# Design review: a minibinder against UrtD

The target was UrtD, the ATP-binding protein of a urea ABC transporter from Alphaproteobacteria.

Target sequence: MTGITKKELLYIDGITVDFDGFKALNSLSFIIYYKSMQAIVGPNGAGKTTFMDIITGRTRPTSGKLVYKESINLLKYDEAAIVGLGIARKFQRPSIFPDQSVFENLKLAAFRKKNIINSFFYNQKNLDNEFLMHVIDQIGLDKFIYQKAGLLSHGQKQWLEIGMLLAQEAELLMLDEPVAGMTDEERVRTSELLKVISKEKTVIVIEHDMDFVESLNCPVTVLNDGSVLAEGTMEALKQNKEVIDVYLGR

Starting 66-residue minibinder: MSREEFREFEEFLRENPELGKIFRQLQKYYGFDSGFDFINEILRNSEFTGYKTILYFSFRLWKRWR

Here is the predicted structure of the unmutated complex.
Amino acid sequence: MTGITKKELLYIDGITVDFDGFKALNSLSFIIYYKSMQAIVGPNGAGKTTFMDIITGRTRPTSGKLVYKESINLLKYDEAAIVGLGIARKFQRPSIFPDQSVFENLKLAAFRKKNIINSFFYNQKNLDNEFLMHVIDQIGLDKFIYQKAGLLSHGQKQWLEIGMLLAQEAELLMLDEPVAGMTDEERVRTSELLKVISKEKTVIVIEHDMDFVESLNCPVTVLNDGSVLAEGTMEALKQNKEVIDVYLGR
Amino acid sequence: MSREEFREFEEFLRENPELGKIFRQLQKYYGFDSGFDFINEILRNSEFTGYKTILYFSFRLWKRWR
């Protein structure tokens, strides 16, 4: 703790995911804190995808507990309901609407947040443009507001999708390889963006790019064979013999 | 989804014509001749979670409030 006690956003205790004798997660325990950033790394097959799947409700664990905001049992909710609780996942491939502008993509994401009650009482023309302009500024796309999203660079599409999660007002953002296919300059800008976002939101970054993870200056968790192998700064983990052995045996 | 649920999804799109236009544009962009095949690809393919969130989950909420 950096001198301030962090509140627990998500408490993961003893989670096992057993696919017909193969334990994709094996008694995994993990705490995600409010307004923090944490990176999760590990070799292929370490459980990174399954970790995200159990939180989003895409996969049901065999056993264990998932407690959100100290009292909400996530295991009682389906995938759609979990999105409604403010848990969002960005996949490696951007799911943007290529024939719509940057602004229109963000409006669509914000429409989801407005829920069904708004469809009876709220005029879509009156969506809060100040909020969306703030999101556009955060993601660095203010010069591209009316450009079709399909014409954006790969890196810009990634930033747009992050902006769409912000427009939904997600509280927990799980970002799966958010810098895949980016230039070095784009990786630096993404690191800066995520650091700013994590002051107000909770961010989990899944990555294999160790230099990018190091640049985040955040706690790092190494998964291996469905369990936590080690935790620490990336600097400390680079010196950890168990971590080195796992990656050298790749 | 079933063919029966898809007919309800088509009704949802007709009642929400901006979403209907967006769905058809996206369908064409990904090269699907059939809207039924396309929505089921969105549901099956984890890489389409953003579309599932905006299109399919909105449909489920709309259906519940009918």

The site combined a target loop running from Phe91 to Gln100 with nearby helices. Target Phe97 and Leu108 offered a hydrophobic patch, while Arg58, Asp78, Glu79, Arg93 and Arg112 supplied charge. The binder engaged this surface mainly through helix 2, helix 4 and the loop leading into helix 4.

All structures and outcomes here were computed, with no affinity measurements behind them. Each trial changed the best binder so far, called the working design.

## Trial 1: Ile54→Ser

Binder Ile54, in helix 4, rested against target Phe97 and Leu108. With serine there, predicted affinity fell, and isoleucine stayed. Serine reached Phe97 but not Leu108, and binder Glu47 lost its backbone hydrogen bond to target Ser95. A small polar side chain probably covered the hydrophobic patch too poorly.

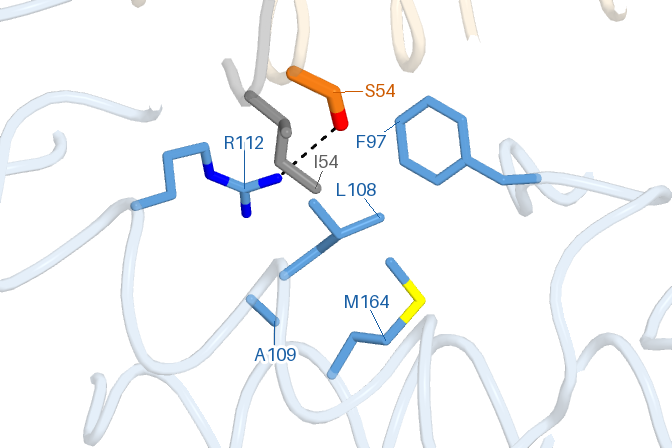
Ile54→Ser near target Phe97 and Leu108, with the old side chain gray, the new one orange and target residues blue. In every panel, a dashed line is a polar contact in that particular model; only those that persist from model to model count as bonds in the text.

## Trial 2: Leu61→Asp

Farther along helix 4, binder Leu61 touched target Ile116. Aspartate produced a large predicted gain and entered the working design. It lay against target Arg112 and formed a salt bridge with it, a charge pairing that probably explained much of the gain. Nearby, binder Ile54, Phe57 and Ser58 picked up contacts with target Ala109, Arg112 and Phe111, respectively.

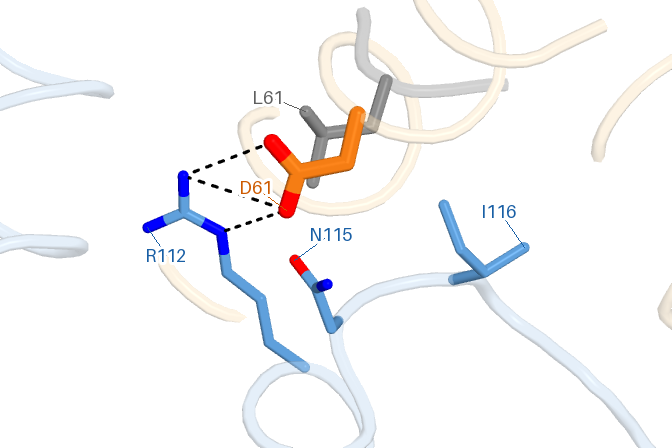
Leu61→Asp beside target Arg112, Asn115 and Ile116.

## Trial 3: Tyr29→Trp/Ser58→Trp

Binder Tyr29 in helix 2 lay on target Pro98, and binder Ser58 in helix 4 met target Phe111. Predicted affinity was about the same with both tryptophans, so neither was kept. Trp29 preserved the proline contact, while Trp58 spread over target Phe111, Arg112 and Ile116. The added bulk brought no evident net benefit.

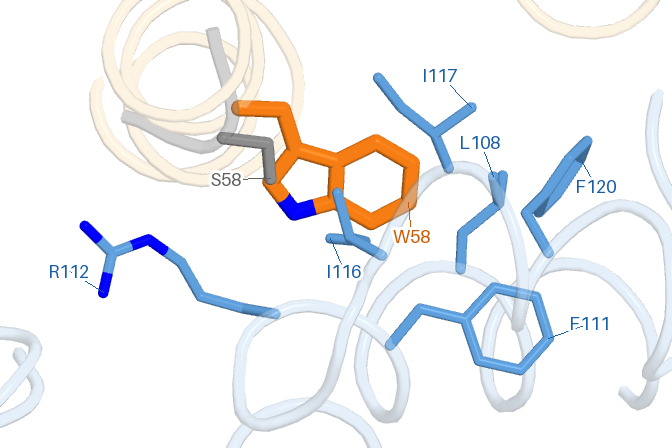
Ser58→Trp near target Phe111, Arg112 and Ile116.

## Trial 4: Ser58→Trp

Here binder Ser58, next to target Phe111, was changed alone. Predicted affinity again held level, and serine remained. The indole contacted target Leu108, Phe111 and Arg112, while binder Glu47 lost its packing against target Arg93. Read with the previous trial, this suggested that each tryptophan was roughly neutral.

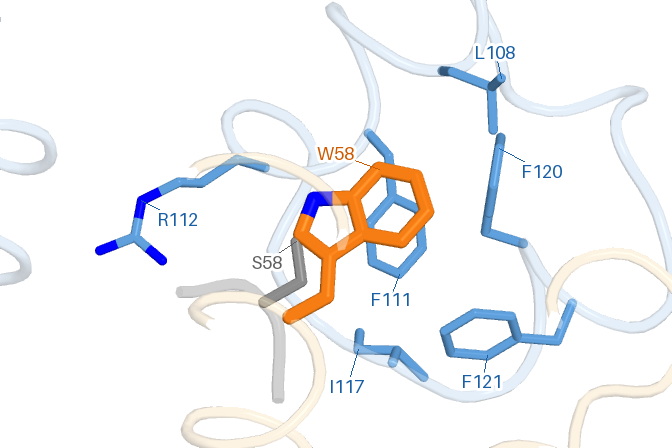
Ser58→Trp alongside target Leu108, Phe111 and Arg112.

## Trial 5: Lys52→Arg/Phe57→Glu

In helix 4, binder Lys52 formed a salt bridge with target Glu79, close to the like charge of target Arg58. Binder Phe57 covered target Glu79, Ala80, Val83 and Arg112. The double change underperformed in silico and was dropped.

Arg52 kept the bridge, but Glu57 only grazed Ala80 and Arg112, and binder Arg60 lost its bridge to target Asp78. Replacing a ring with an acid near Glu79 was a plausible cause, though neither change was tested alone.

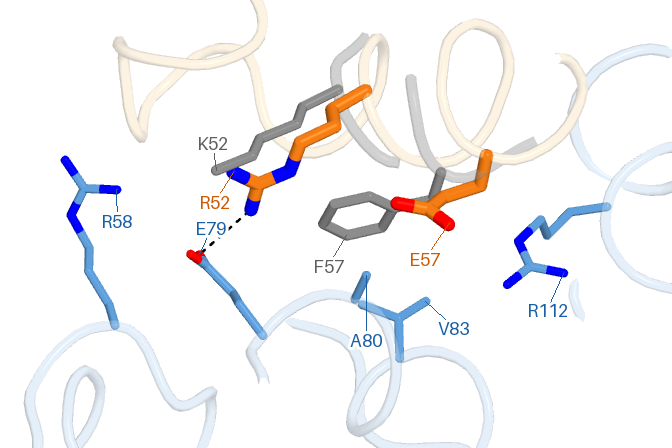
Lys52→Arg/Phe57→Glu with target Arg58, Glu79, Ala80, Val83 and Arg112.

## Trial 6: Phe57→Trp

Binder Phe57, spanning target Glu79, Ala80, Val83 and Arg112, became a larger aromatic. This was predicted to destabilize the complex, so phenylalanine stayed. Tryptophan retained only Ala80 and Arg112, and the salt bridge from binder Asp61 to Arg112 disappeared. The surface seemed to suit the shape of a phenyl ring better than an indole.

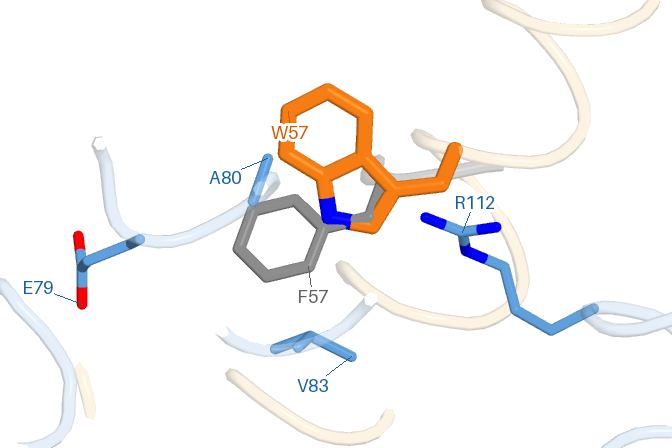
Phe57→Trp by target Glu79, Ala80, Val83 and Arg112.

## Trial 7: Tyr29→Leu

Leucine replaced binder Tyr29, the partner of target Pro98. Predicted affinity decreased, and the change was set aside. Leucine still touched Pro98, so the contacts alone did not explain the loss. Aromatic faces often stack well on proline, which would fit the earlier tolerance of tryptophan.

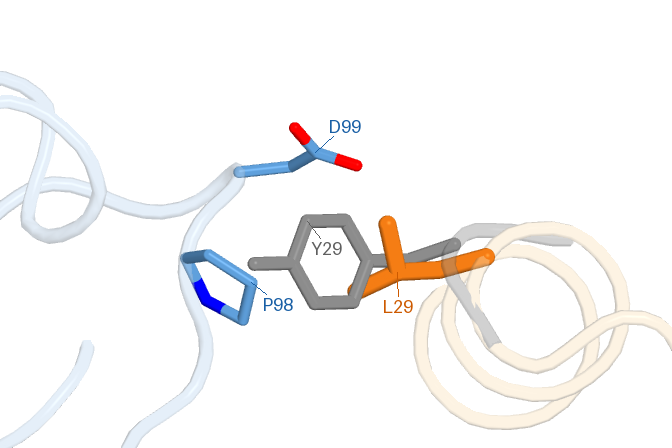
Tyr29→Leu next to target Pro98 and Asp99.

## Trial 8: Gln25→Lys

Binder Gln25, in helix 2, made a hydrogen bond to target Gln100. Lysine left predicted affinity essentially unchanged and was not adopted. It merely brushed target Asp99 and Gln100, forming no salt bridge. The original hydrogen bond was perhaps worth little in competition with water.

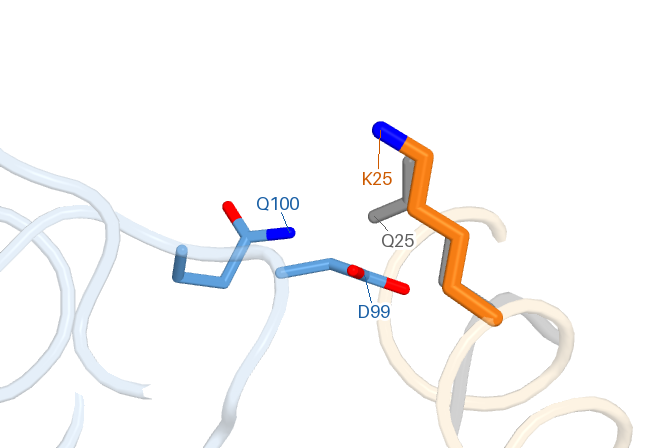
Gln25→Lys near target Asp99 and Gln100.

## Trial 9: Ile22→Gln

From helix 2, binder Ile22 contacted target Phe97, Gln100 and Leu108. Glutamine brought a predicted loss, leaving the working design as it was. It touched the same residues and even added a hydrogen bond to Gln100. That bond probably did not repay the cost of stripping water from an amide beside the hydrophobic patch.

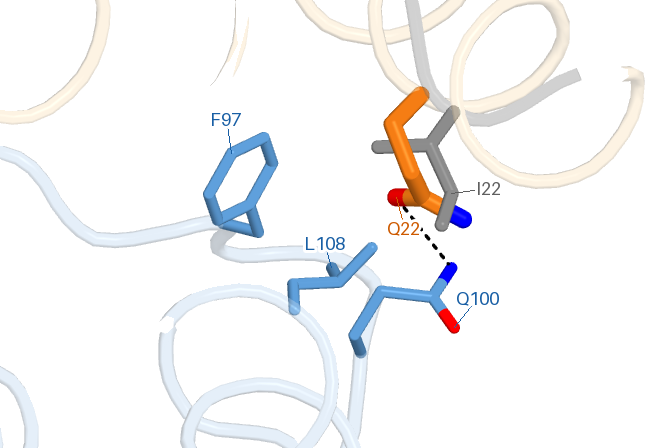
Ile22→Gln among target Phe97, Gln100 and Leu108.

## Trial 10: Asn45→Gln/Arg60→Met

Binder Asn45, in the loop before helix 4, had only marginal contact with target Arg58, while binder Arg60 paired with target Asp78. The variant performed about equally in silico and was not carried forward. Gln45 remained peripheral, and Met60 settled against target Ala80. Either the lost salt bridge contributed little or the new packing offset it.

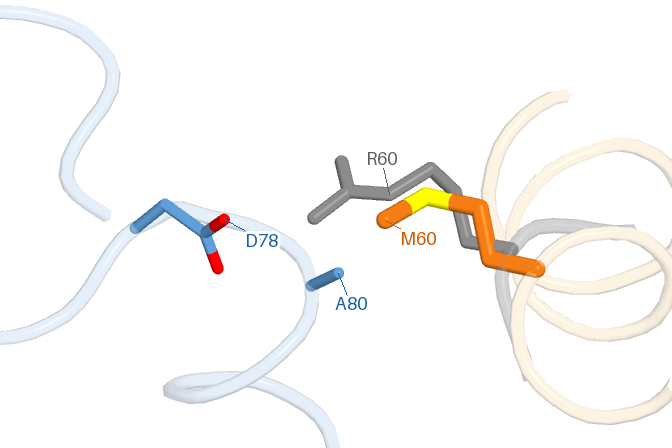
Arg60→Met beside target Asp78 and Ala80.

## Trial 11: Gly50→Met

Binder Gly50, near the start of helix 4, scarcely reached target Ser95. Predicted affinity rose with methionine, which joined the working design. The new side chain lay along Ser95 and extended to target Met164 and Leu165. Its flexible, nonpolar chain probably filled space that glycine had left empty.

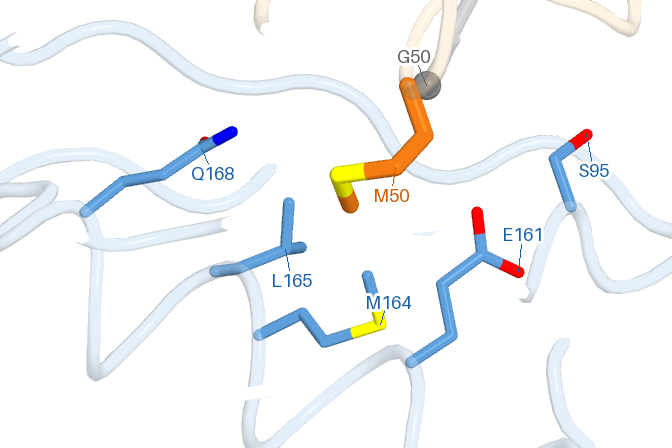
Gly50→Met with target Ser95, Met164 and Leu165.

## Trial 12: Ser46→Leu/Ile54→Leu

Binder loop residue Ser46 touched target Arg58 and Phe91, and binder Ile54 sat against target Phe97, Leu108 and Ala109. Predicted affinity fell sharply, and both leucines were discarded.

Leu46 kept the same partners, whereas Leu54 exchanged Ala109 for target Phe111. Leucine branches farther from the backbone than isoleucine and may have fitted the patch less well, but a penalty from the loop change could not be excluded.

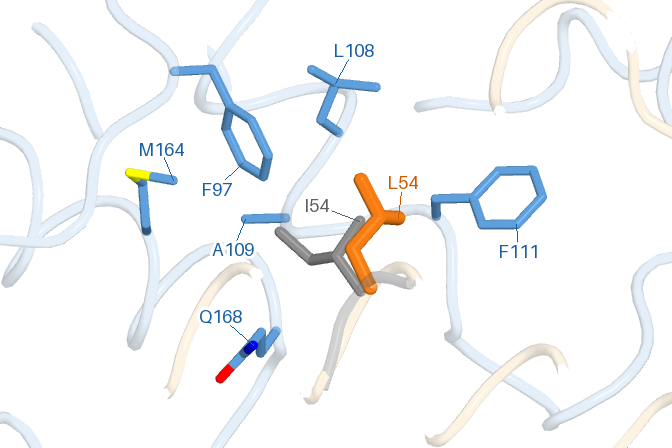
Ile54→Leu amid target Phe97, Leu108, Ala109 and Phe111.

## Trial 13: Tyr51→Trp/Arg60→Lys

In helix 4, binder Tyr51 lay across target Ser95, Ile96 and Phe97 and hydrogen-bonded to the Ile96 backbone. Binder Arg60 bridged to target Asp78. The result was a large predicted loss, and neither change was retained.

Lys60 preserved the bridge. Trp51 kept the packing and bonded to the backbones of Ser95 and Ile96, but binder Glu47 lost its backbone hydrogen bond to Ser95. The bulkier ring may have disturbed the fit along this loop, although its effect was not isolated.

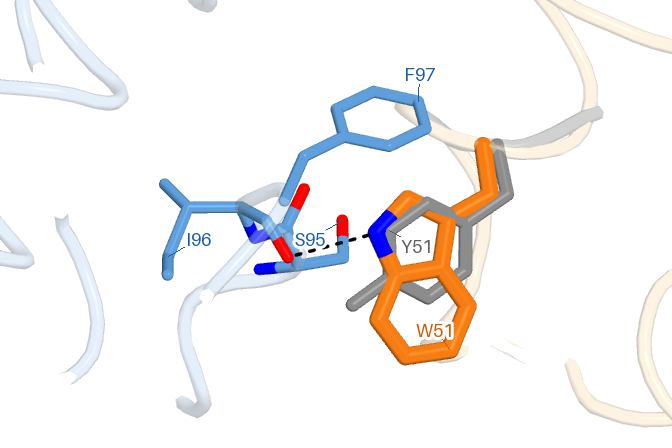
Tyr51→Trp along target Ser95, Ile96 and Phe97.

## Trial 14: Ser46→Tyr

Binder Ser46, adjoining target Arg58 and Phe91, became tyrosine. Predicted affinity hardly moved, so serine stayed. Tyrosine kept only the Phe91 contact, while binder Glu47 gained a salt bridge with target Arg93. This tolerance of bulk suggested, without proving, that Leu54 had been the larger problem in trial 12.

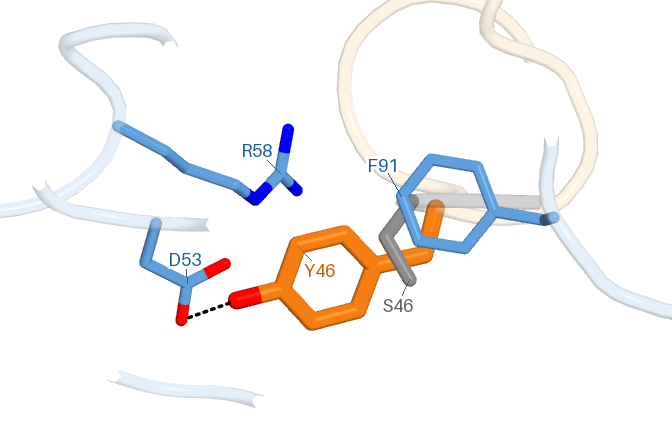
Ser46→Tyr near target Asp53, Arg58 and Phe91.

## Trial 15: Arg44→Ala/Met50→His

Binder Arg44, in helix 3, made a backbone hydrogen bond with target Arg58, and binder Met50 contacted target Ser95, Met164 and Leu165. The pair underperformed by a wide margin in silico and was dropped.

Ala44 had no stable target contact. His50 kept methionine's partners and added hydrogen bonds with target Ser95 and Glu161, while binder Glu47 traded its Ser95 bond for a salt bridge to target Arg93. A polar ring against nonpolar residues, the lost Arg44 contact, or both could have been responsible.

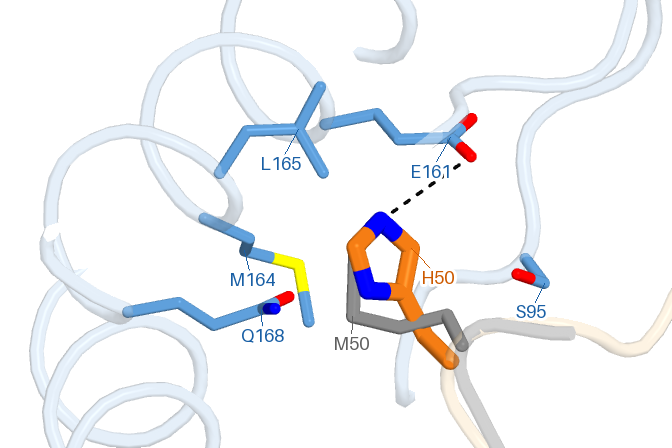
Met50→His with target Ser95, Glu161, Met164 and Leu165.

## Trial 16: Tyr51→Phe

This change removed the hydroxyl through which binder Tyr51 bonded to the backbone of target Ile96. There was no clear predicted gain or loss, and tyrosine was retained. Phenylalanine still covered target Ser95, Ile96 and Phe97, implying that the ring's fit mattered more than the hydrogen bond.

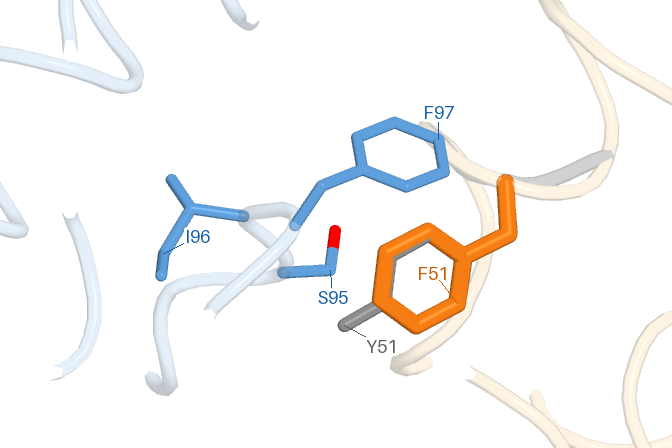
Tyr51→Phe beside target Ser95, Ile96 and Phe97.

## Trial 17: Ile22→Ala/Ser46→Pro

Binder Ile22 met target Phe97, Gln100 and Leu108, while binder Ser46 met target Arg58 and Phe91. Predicted affinity increased, and both changes entered the working design.

Ala22 kept Phe97 and Leu108, Pro46 kept serine's partners, and binder Asn16 gained contact with target Phe111. Alanine may have allowed a closer approach while staying nonpolar, and proline may have stiffened the loop. Neither could be credited separately.

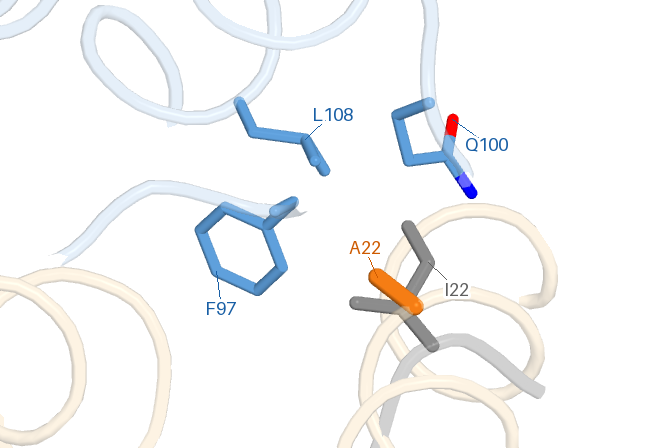
Ile22→Ala near target Phe97, Gln100 and Leu108.

## Trial 18: Asp33→Ser

Binder Asp33 sat in a loop without any lasting target contact. Predicted affinity was much the same with serine, and aspartate remained. Serine also stayed clear of the target, so the position was probably too remote for the lost charge to matter.

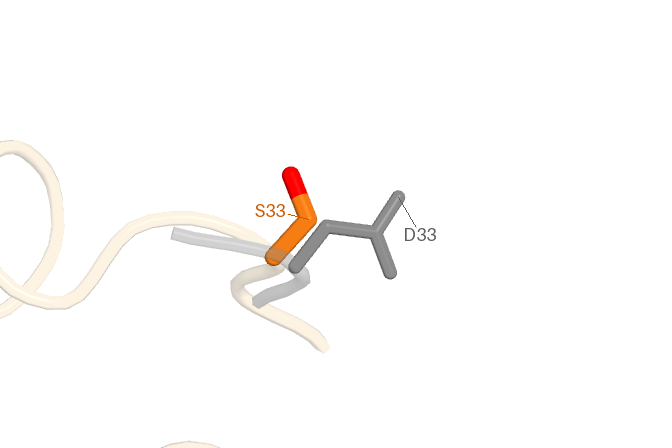
Asp33→Ser, with no target residue close enough to be drawn.

## The final design

The best design came from trial 17 and carried Ile22→Ala/Ser46→Pro/Gly50→Met/Leu61→Asp. It far outperformed the starting design in silico, and its interface was modelled with confidence.

Final sequence: MSREEFREFEEFLRENPELGKAFRQLQKYYGFDSGFDFINEILRNPEFTMYKTILYFSFRDWKRWR

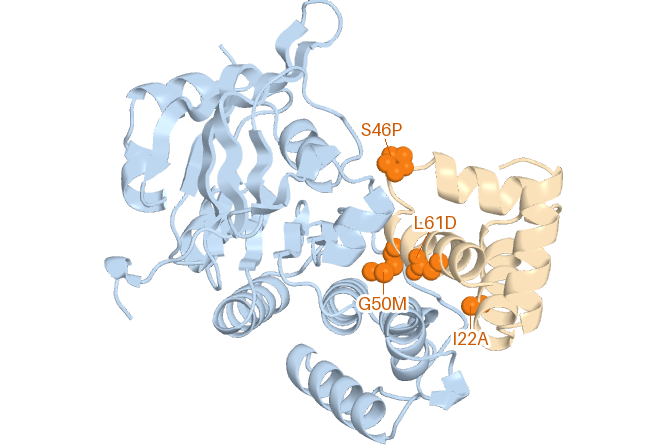
The final complex, with the target pale blue, the binder pale orange and side chains that differ from the start as orange spheres.

## What this target wants from a binder

The predictions favored a closely fitted helix 4, with isoleucine at binder position 54 against target Phe97, Leu108 and Ala109, and phenylalanine at 57 over target Ala80 and Val83. Position 51 suited tyrosine or phenylalanine along target Ser95 to Phe97. The clearest individual predicted gains came from aspartate at 61, pairing with target Arg112, and methionine at 50, reaching target Met164 and Leu165.

On binder helix 2, the models preferred a nonpolar residue at 22 and an aromatic at 29 facing target Pro98. Alanine at 22 was favored together with proline at 46, the only combination in which either was tested. Binder positions 25, 33, 45, 58 and 60 tolerated at least one substitution, alone or paired, without predicted benefit.

The predictions argued against serine at binder position 54, glutamine at 22, leucine at 29 and tryptophan at 57. Glutamate at 57, leucine at 54, tryptophan at 51, histidine at 50 and alanine at 44 were suspect, but were seen only in paired changes. Extra hydrogen bonds or bulk did not reliably raise predicted affinity, which seemed to depend more on nonpolar side chains of the right shape and a well-placed charge.